# Nanobody variants against 4a-hydroxytetrahydrobiopterin dehydratase

The target was 4a-hydroxytetrahydrobiopterin dehydratase from Synechococcus.

Target sequence: MALEEAAINTKLQELGTGWQRHGKRLVLCGTFRNFVDAMAFAQAITPLAESQGHHPDLEIGWGRCTVLLTTHDAGGLTEKDFNLAKAIDCIR

Starting nanobody, numbered sequentially rather than by an antibody scheme: QWQLVESGGGLVQAGGSLRLSCTASGFTFSERGMGWYRQTAGNEREWVAAISSGGRTAYADSVKGRFTISRDNAKNTVYLQMNSLKPEDTAVYYCAALFSRERGGYYTSGYWGQGTPVTVSS

Co-folded model of the target and the binder:
Amino acid sequence: MALEEAAINTKLQELGTGWQRHGKRLVLCGTFRNFVDAMAFAQAITPLAESQGHHPDLEIGWGRCTVLLTTHDAGGLTEKDFNLAKAIDCIR
Amino acid sequence: QWQLVESGGGLVQAGGSLRLSCTASGFTFSERGMGWYRQTAGNEREWVAAISSGGRTAYADSVKGRFTISRDNAKNTVYLQMNSLKPEDTAVYYCAALFSRERGGYYTSGYWGQGTPVTVSS
């Protein structure tokens, strides 16, 4: 079930800087020196997503990697989105 | 050259506890996140837990509430306290140094130790 607004606001405050809420999504806009580093960040996310059974959408370009999290089956944000965001905070 | 040495594994009965240690050298430990991974024969390594340089922690769903990762920067050591162990926790456990946010120094290779085997009997 999608989280209620009060829970979302609380959990967002517990995340590292740079996470933003855009509607039903959590968004982190990562900036890097080049494409190689942006891709390396995306690849480091893979084992976190696999071990939590929850996967982000990624938008990658030269010098950037944007991480987008939502739970499609719930139509919004769930604990899974925040748990993965917390794991991503540990590698950034 | 980076080195990571895991220790503390062994045989333990289900419901028991173990504490794993990983001592690091060859890099600035306090500036890196550290993680624990595990692997059973014939499978890819799975992520278990991570701790950032600043002490934020995260866990795989299968171990949340049972395992605790911590670090001691003065000893260049990361720990994994494993409680309420189950037979499915049986694996070789590896530590790894994670990314630095340094410019140009973002992850270029992962170093793994030799691993420390953990067997949980029923």

All structures and binding effects described here were computed, not measured.

1. G104H, in CDR3, yielded a binder predicted to grip the target about as firmly as the starting design. The glycine had only grazed target R33 and D37, and the histidine merely brushed D37. The added ring apparently found little to hold, and the starting design remained the current lead.

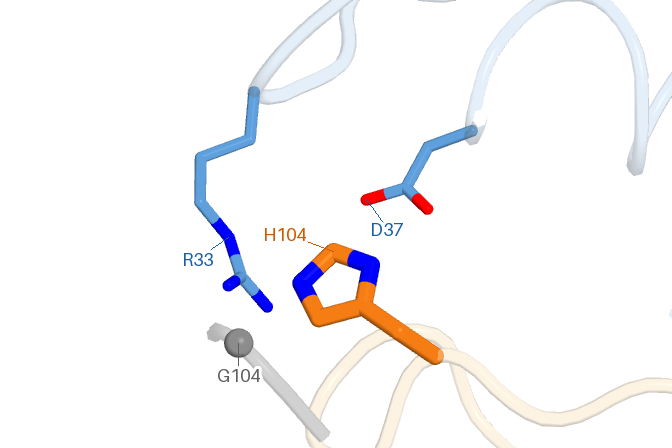
G104H near target R33 and D37, with the old binder laid onto the new pose, the old side chain gray, the new one orange and target residues blue. Dashes in these pictures mark polar contacts in a single prediction; some don't hold up in repeat predictions, and the text doesn't count them.

2. The predicted consequence of S52L, in CDR2, was weakened binding. The serine had rested against target C90, a helical residue, whereas the leucine mutant could not be placed on the target with confidence. A branched hydrocarbon side chain may fit poorly where a compact, polar one sat.

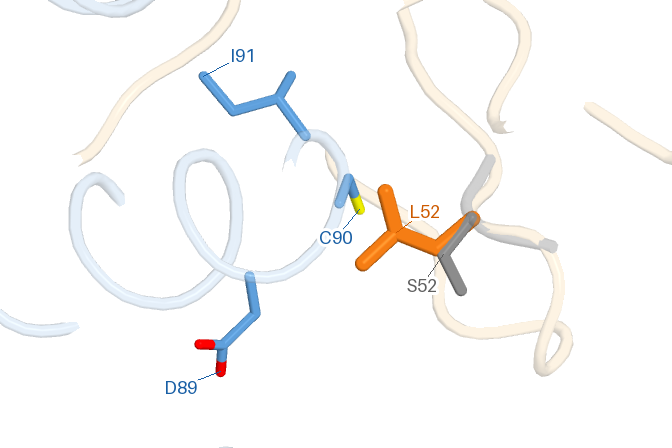
S52L laid onto the earlier pose, beside target D89, C90 and I91.

3. With S52P, affinity was expected to fall sharply. No reliable binding mode emerged to show what replaced the serine's contact with target C90. Proline removes both the hydroxyl and the backbone NH and restricts the chain's geometry, so it may have distorted CDR2.

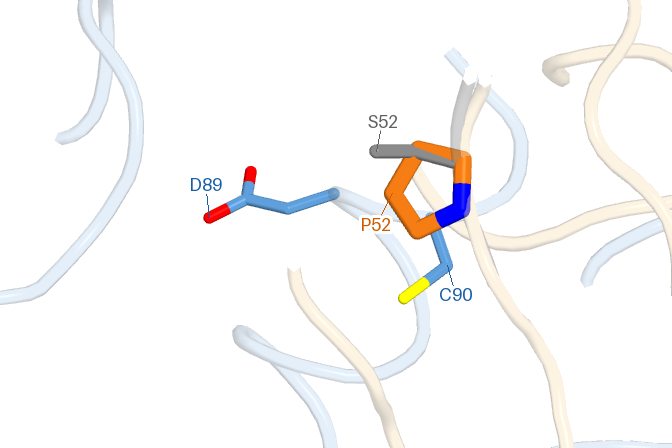
S52P superposed on the earlier pose, with target D89 and C90.

4. G33R, in CDR1, gave a mutant modelled to hold the target far less firmly than the current lead. The glycine had been just within reach of target C90, and with arginine the placement of the binder became uncertain. Glycine lets another surface approach the backbone closely, and a long side chain probably obstructed that approach.

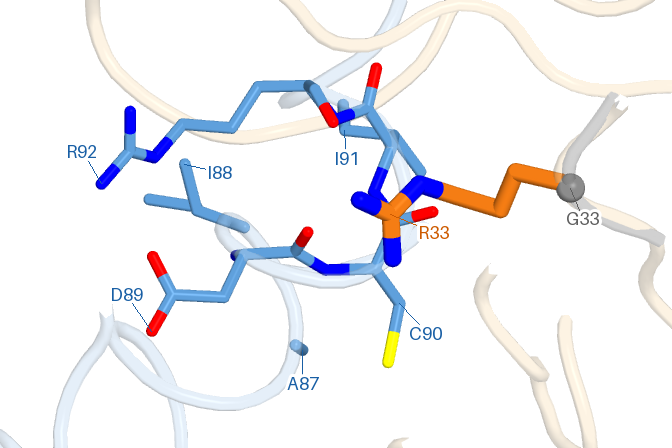
G33R laid onto the earlier pose, with target residues A87 through R92.

5. The computed effect of R103Y, in CDR3, was weaker binding. The arginine had lain near target R33, so removing its positive charge might have relieved a repulsion. Yet the tyrosine mutant gave no dependable complex, and the contacts did not explain the loss.

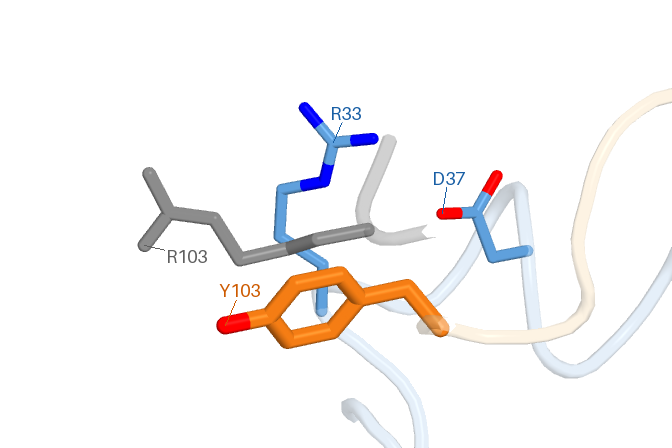
R103Y with target R33 and D37.

6. With S52R, back in CDR2, affinity was predicted to drop steeply. Serine had fitted against target C90, but the arginine mutant had no convincing orientation on the target. A long, charged group needs room and either water or a polar partner, which this spot may not have offered.

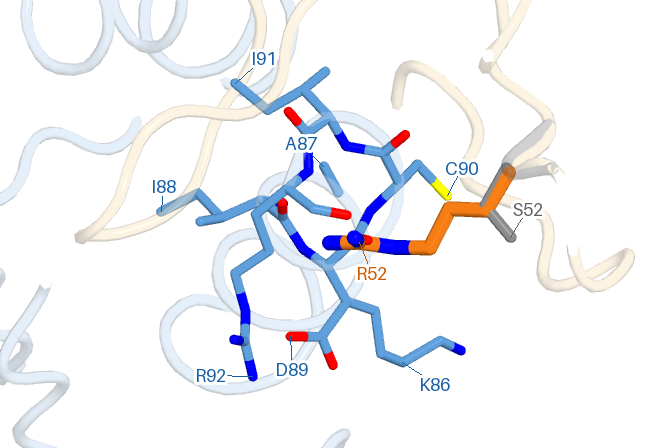
S52R superposed on the earlier pose, with target residues K86 through R92.

7. S52G produced a binder expected to grip less firmly than the current lead. It removed the side chain at the contact with target C90, and the resulting complex was uncertain. Bulk alone therefore could not explain this position: serine probably supplied useful contact or helped hold the loop in shape.

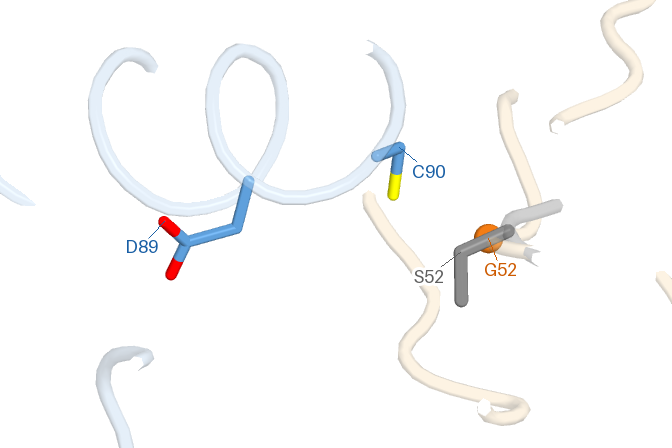
S52G beside target D89 and C90.

8. The modelled consequence of T57F, in CDR2, was essentially preserved binding. Threonine had skimmed target K86 and C90, and phenylalanine only skimmed C90. Elsewhere, binder Y37 gained contact with target P47 and binder F99 with target F41, while binder K64 lost its hydrogen bond to target N83. These shifts may have cancelled out, and the substitution was not kept.

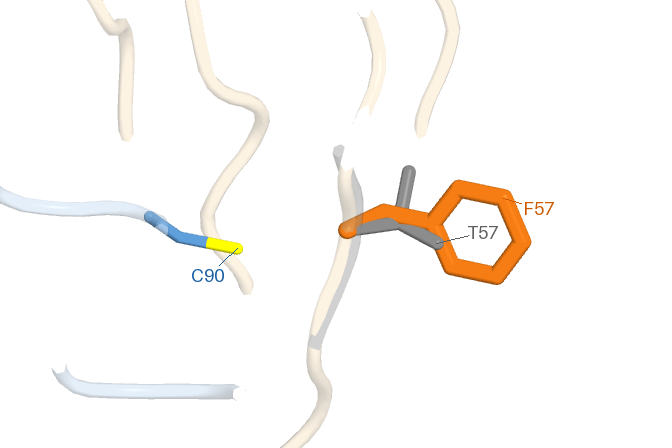
T57F beside target C90.

9. With S52Y, a large decrease in affinity was predicted. The serine's fit against target C90 gave way to a complex that could not be modelled reliably. Tyrosine retains a hydroxyl but carries it at the end of a large ring, so the result again suggested a site matched to serine's size and shape.

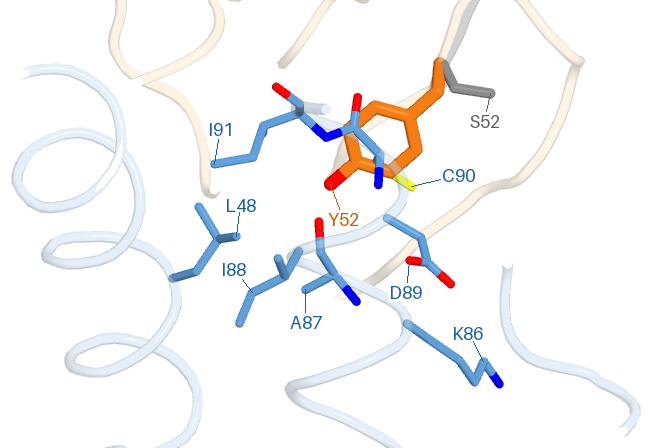
S52Y laid onto the earlier pose, with target L48 and K86 through I91.

10. L98G, in CDR3, yielded a binder predicted to grip far more firmly than the current lead. Leucine had pressed against target I91, which glycine hardly reached. However, binder F99 now met target F32 and F41, and framework Y37 met target P47. Hydrogen bonds were lost from the backbones of binder W47 and Y59 to target S51 and Q52, respectively, and from binder K64 to target N83. Removing the leucine plausibly let CDR3 settle onto the target's aromatic patch. Because T57F had gained the P47 and F41 contacts without benefit, reaching F32 or relieving crowding may have mattered more. This mutant became the current lead.

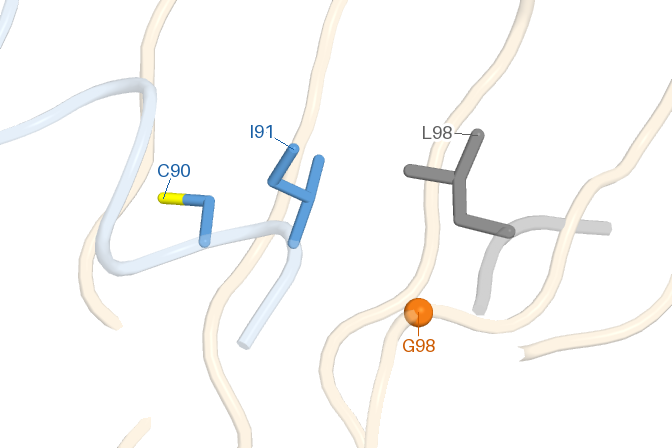
L98G with target C90 and I91.

11. The predicted result of adding E102D, also in CDR3, was greatly strengthened binding. Glutamate had made only glancing contact with target R33, whereas aspartate formed a salt bridge with it. The charge was unchanged, so the gain probably came from geometry: a side chain shorter by one methylene could position its carboxylate better, with less flexibility to lose. E102D was carried forward with L98G.

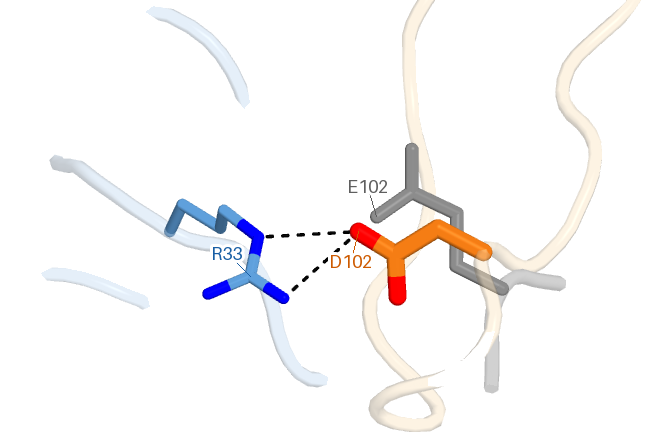
E102D beside target R33.

12. With S109P, further along CDR3, affinity was expected to increase. Serine had lightly touched target D37 and A40, and proline sat more fully against the helical D37. Its ring offers a compact packing surface and may also have stiffened the loop in a suitable conformation. S109P joined L98G and E102D in the current lead.

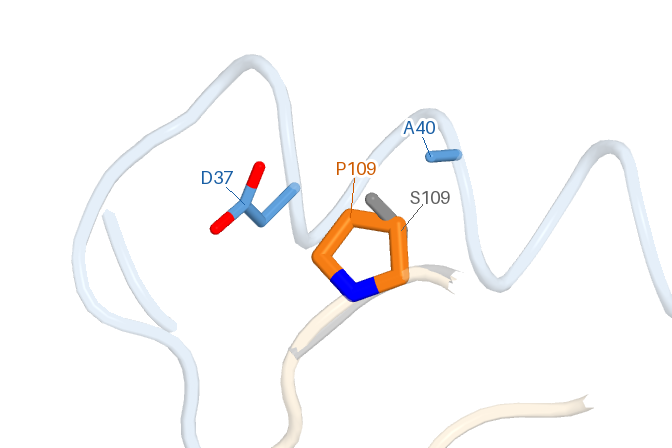
S109P with target D37 and A40.

13. F99I, in CDR3, gave a binder modelled to hold less firmly than the current lead. Phenylalanine had nestled against target F32, A40 and F41, with a main-chain hydrogen bond to the backbone of target I91. Isoleucine kept that bond and the F32 and F41 contacts, but traded A40 for target R92. The smaller, branched side chain probably covered the aromatic patch less well than a flat ring, and F99 was retained.

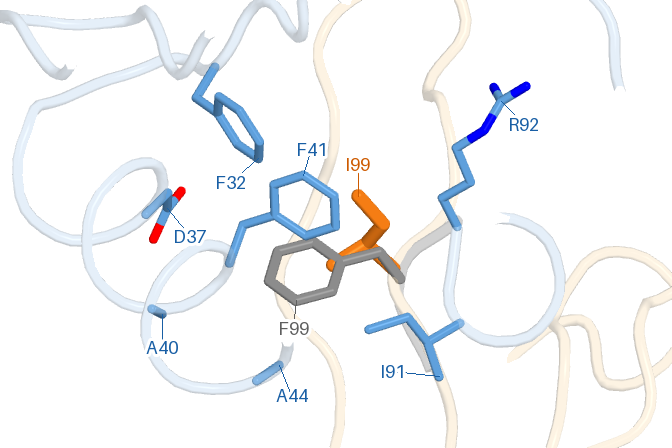
F99I among target residues including F32, A40, F41, I91 and R92.

14. The computed consequence of G104S was largely unchanged binding. Glycine and serine alike made only marginal contact with target R33. Together with the earlier histidine mutant, this suggested a tolerant CDR3 position at the rim of the interface. The current lead kept its glycine.

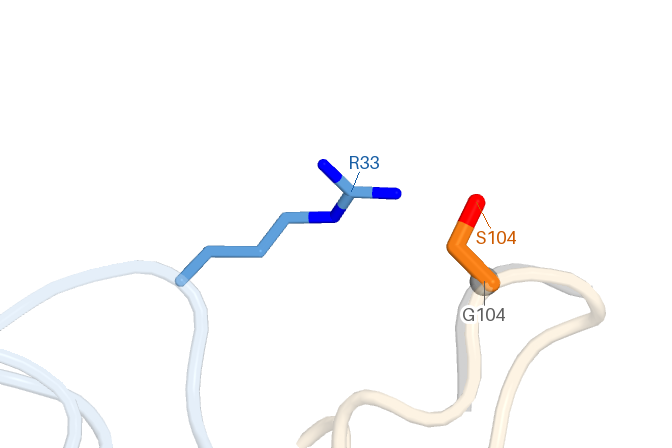
G104S near target R33.

15. With G33Q, in CDR1, affinity was predicted to fall a long way. Where glycine had only brushed target C90, glutamine lay against target C90, I91 and R92 and hydrogen-bonded to the R92 backbone. Meanwhile, binder S52 lost its contact with C90. As with arginine here, the side chain probably acted as a wedge, making its own contacts at the expense of the surrounding fit. It was not kept.

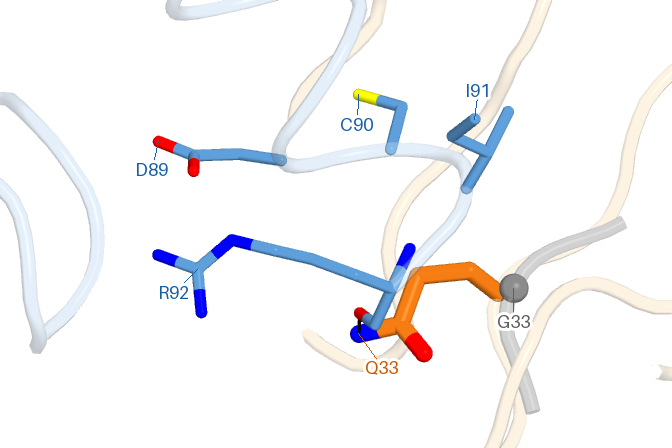
G33Q with target D89, C90, I91 and R92.

16. F99K yielded a binder expected to grip far less firmly than the current lead. The ring that had lain against target F32, A40 and F41 was gone, and no trustworthy complex was found. Burying a charged amine in that nonpolar patch would be costly, which may explain why lysine fared worse than isoleucine.

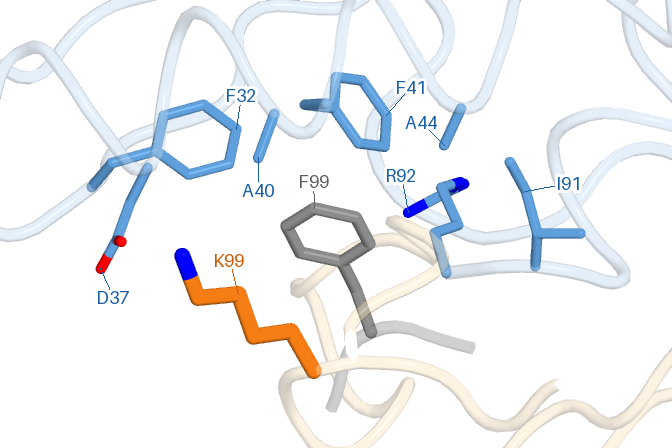
F99K laid onto the earlier pose, among target residues including F32, A40, F41 and I91.

The best design of the series combined L98G, E102D and S109P. It had a confidently modelled interface and was predicted to bind far better than the start.

Final sequence: QWQLVESGGGLVQAGGSLRLSCTASGFTFSERGMGWYRQTAGNEREWVAAISSGGRTAYADSVKGRFTISRDNAKNTVYLQMNSLKPEDTAVYYCAAGFSRDRGGYYTPGYWGQGTPVTVSS

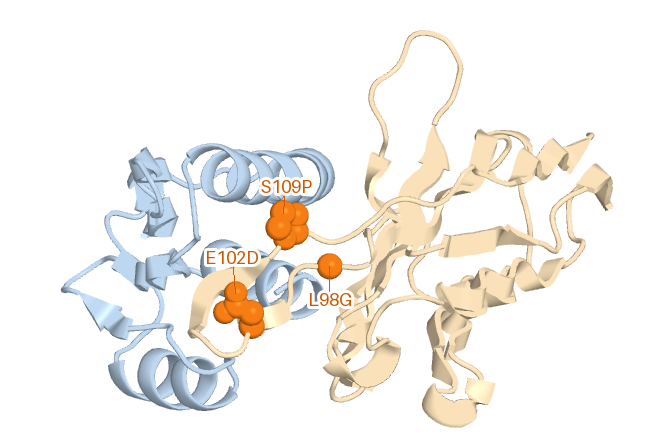
The whole final complex, with the target pale blue, the binder pale orange and the side chains that differ from the start as orange spheres.

The predictions favor a binder whose CDR3 covers the target's aromatic patch. That means phenylalanine at binder position 99 against target F32, A40 and F41, with glycine at 98, apparently to give it room. They also favor a short acidic side chain at 102 to pair with target R33, and proline at 109 against target D37. In the final model, binder Y106 and Y107 added aromatic contact around target F32, and Y107 hydrogen-bonded to target R92 and the T31 backbone, although neither tyrosine was varied.

The framework and CDR2 carried much of the contact with the target's helices. Binder Y37 met target P47, and binder W47 spanned target P47, L48, S51 and A87. The small binder residues A50 and S52 sat against target C90, A58 against target A87, and R56 hydrogen-bonded to the backbone of target E14. Of these, only position 52 was varied, and serine was preferred to every alternative tried.

The predictions argue against long side chains at binder position 33, against bulk, proline or glycine at 52, and against isoleucine or especially lysine at 99. Tyrosine at 103 is also disfavored, for unclear reasons, while the substitutions tried at 57 and 104 made little difference. Near target C90 and I91, leaving room for a close approach appears to matter more than adding contacts.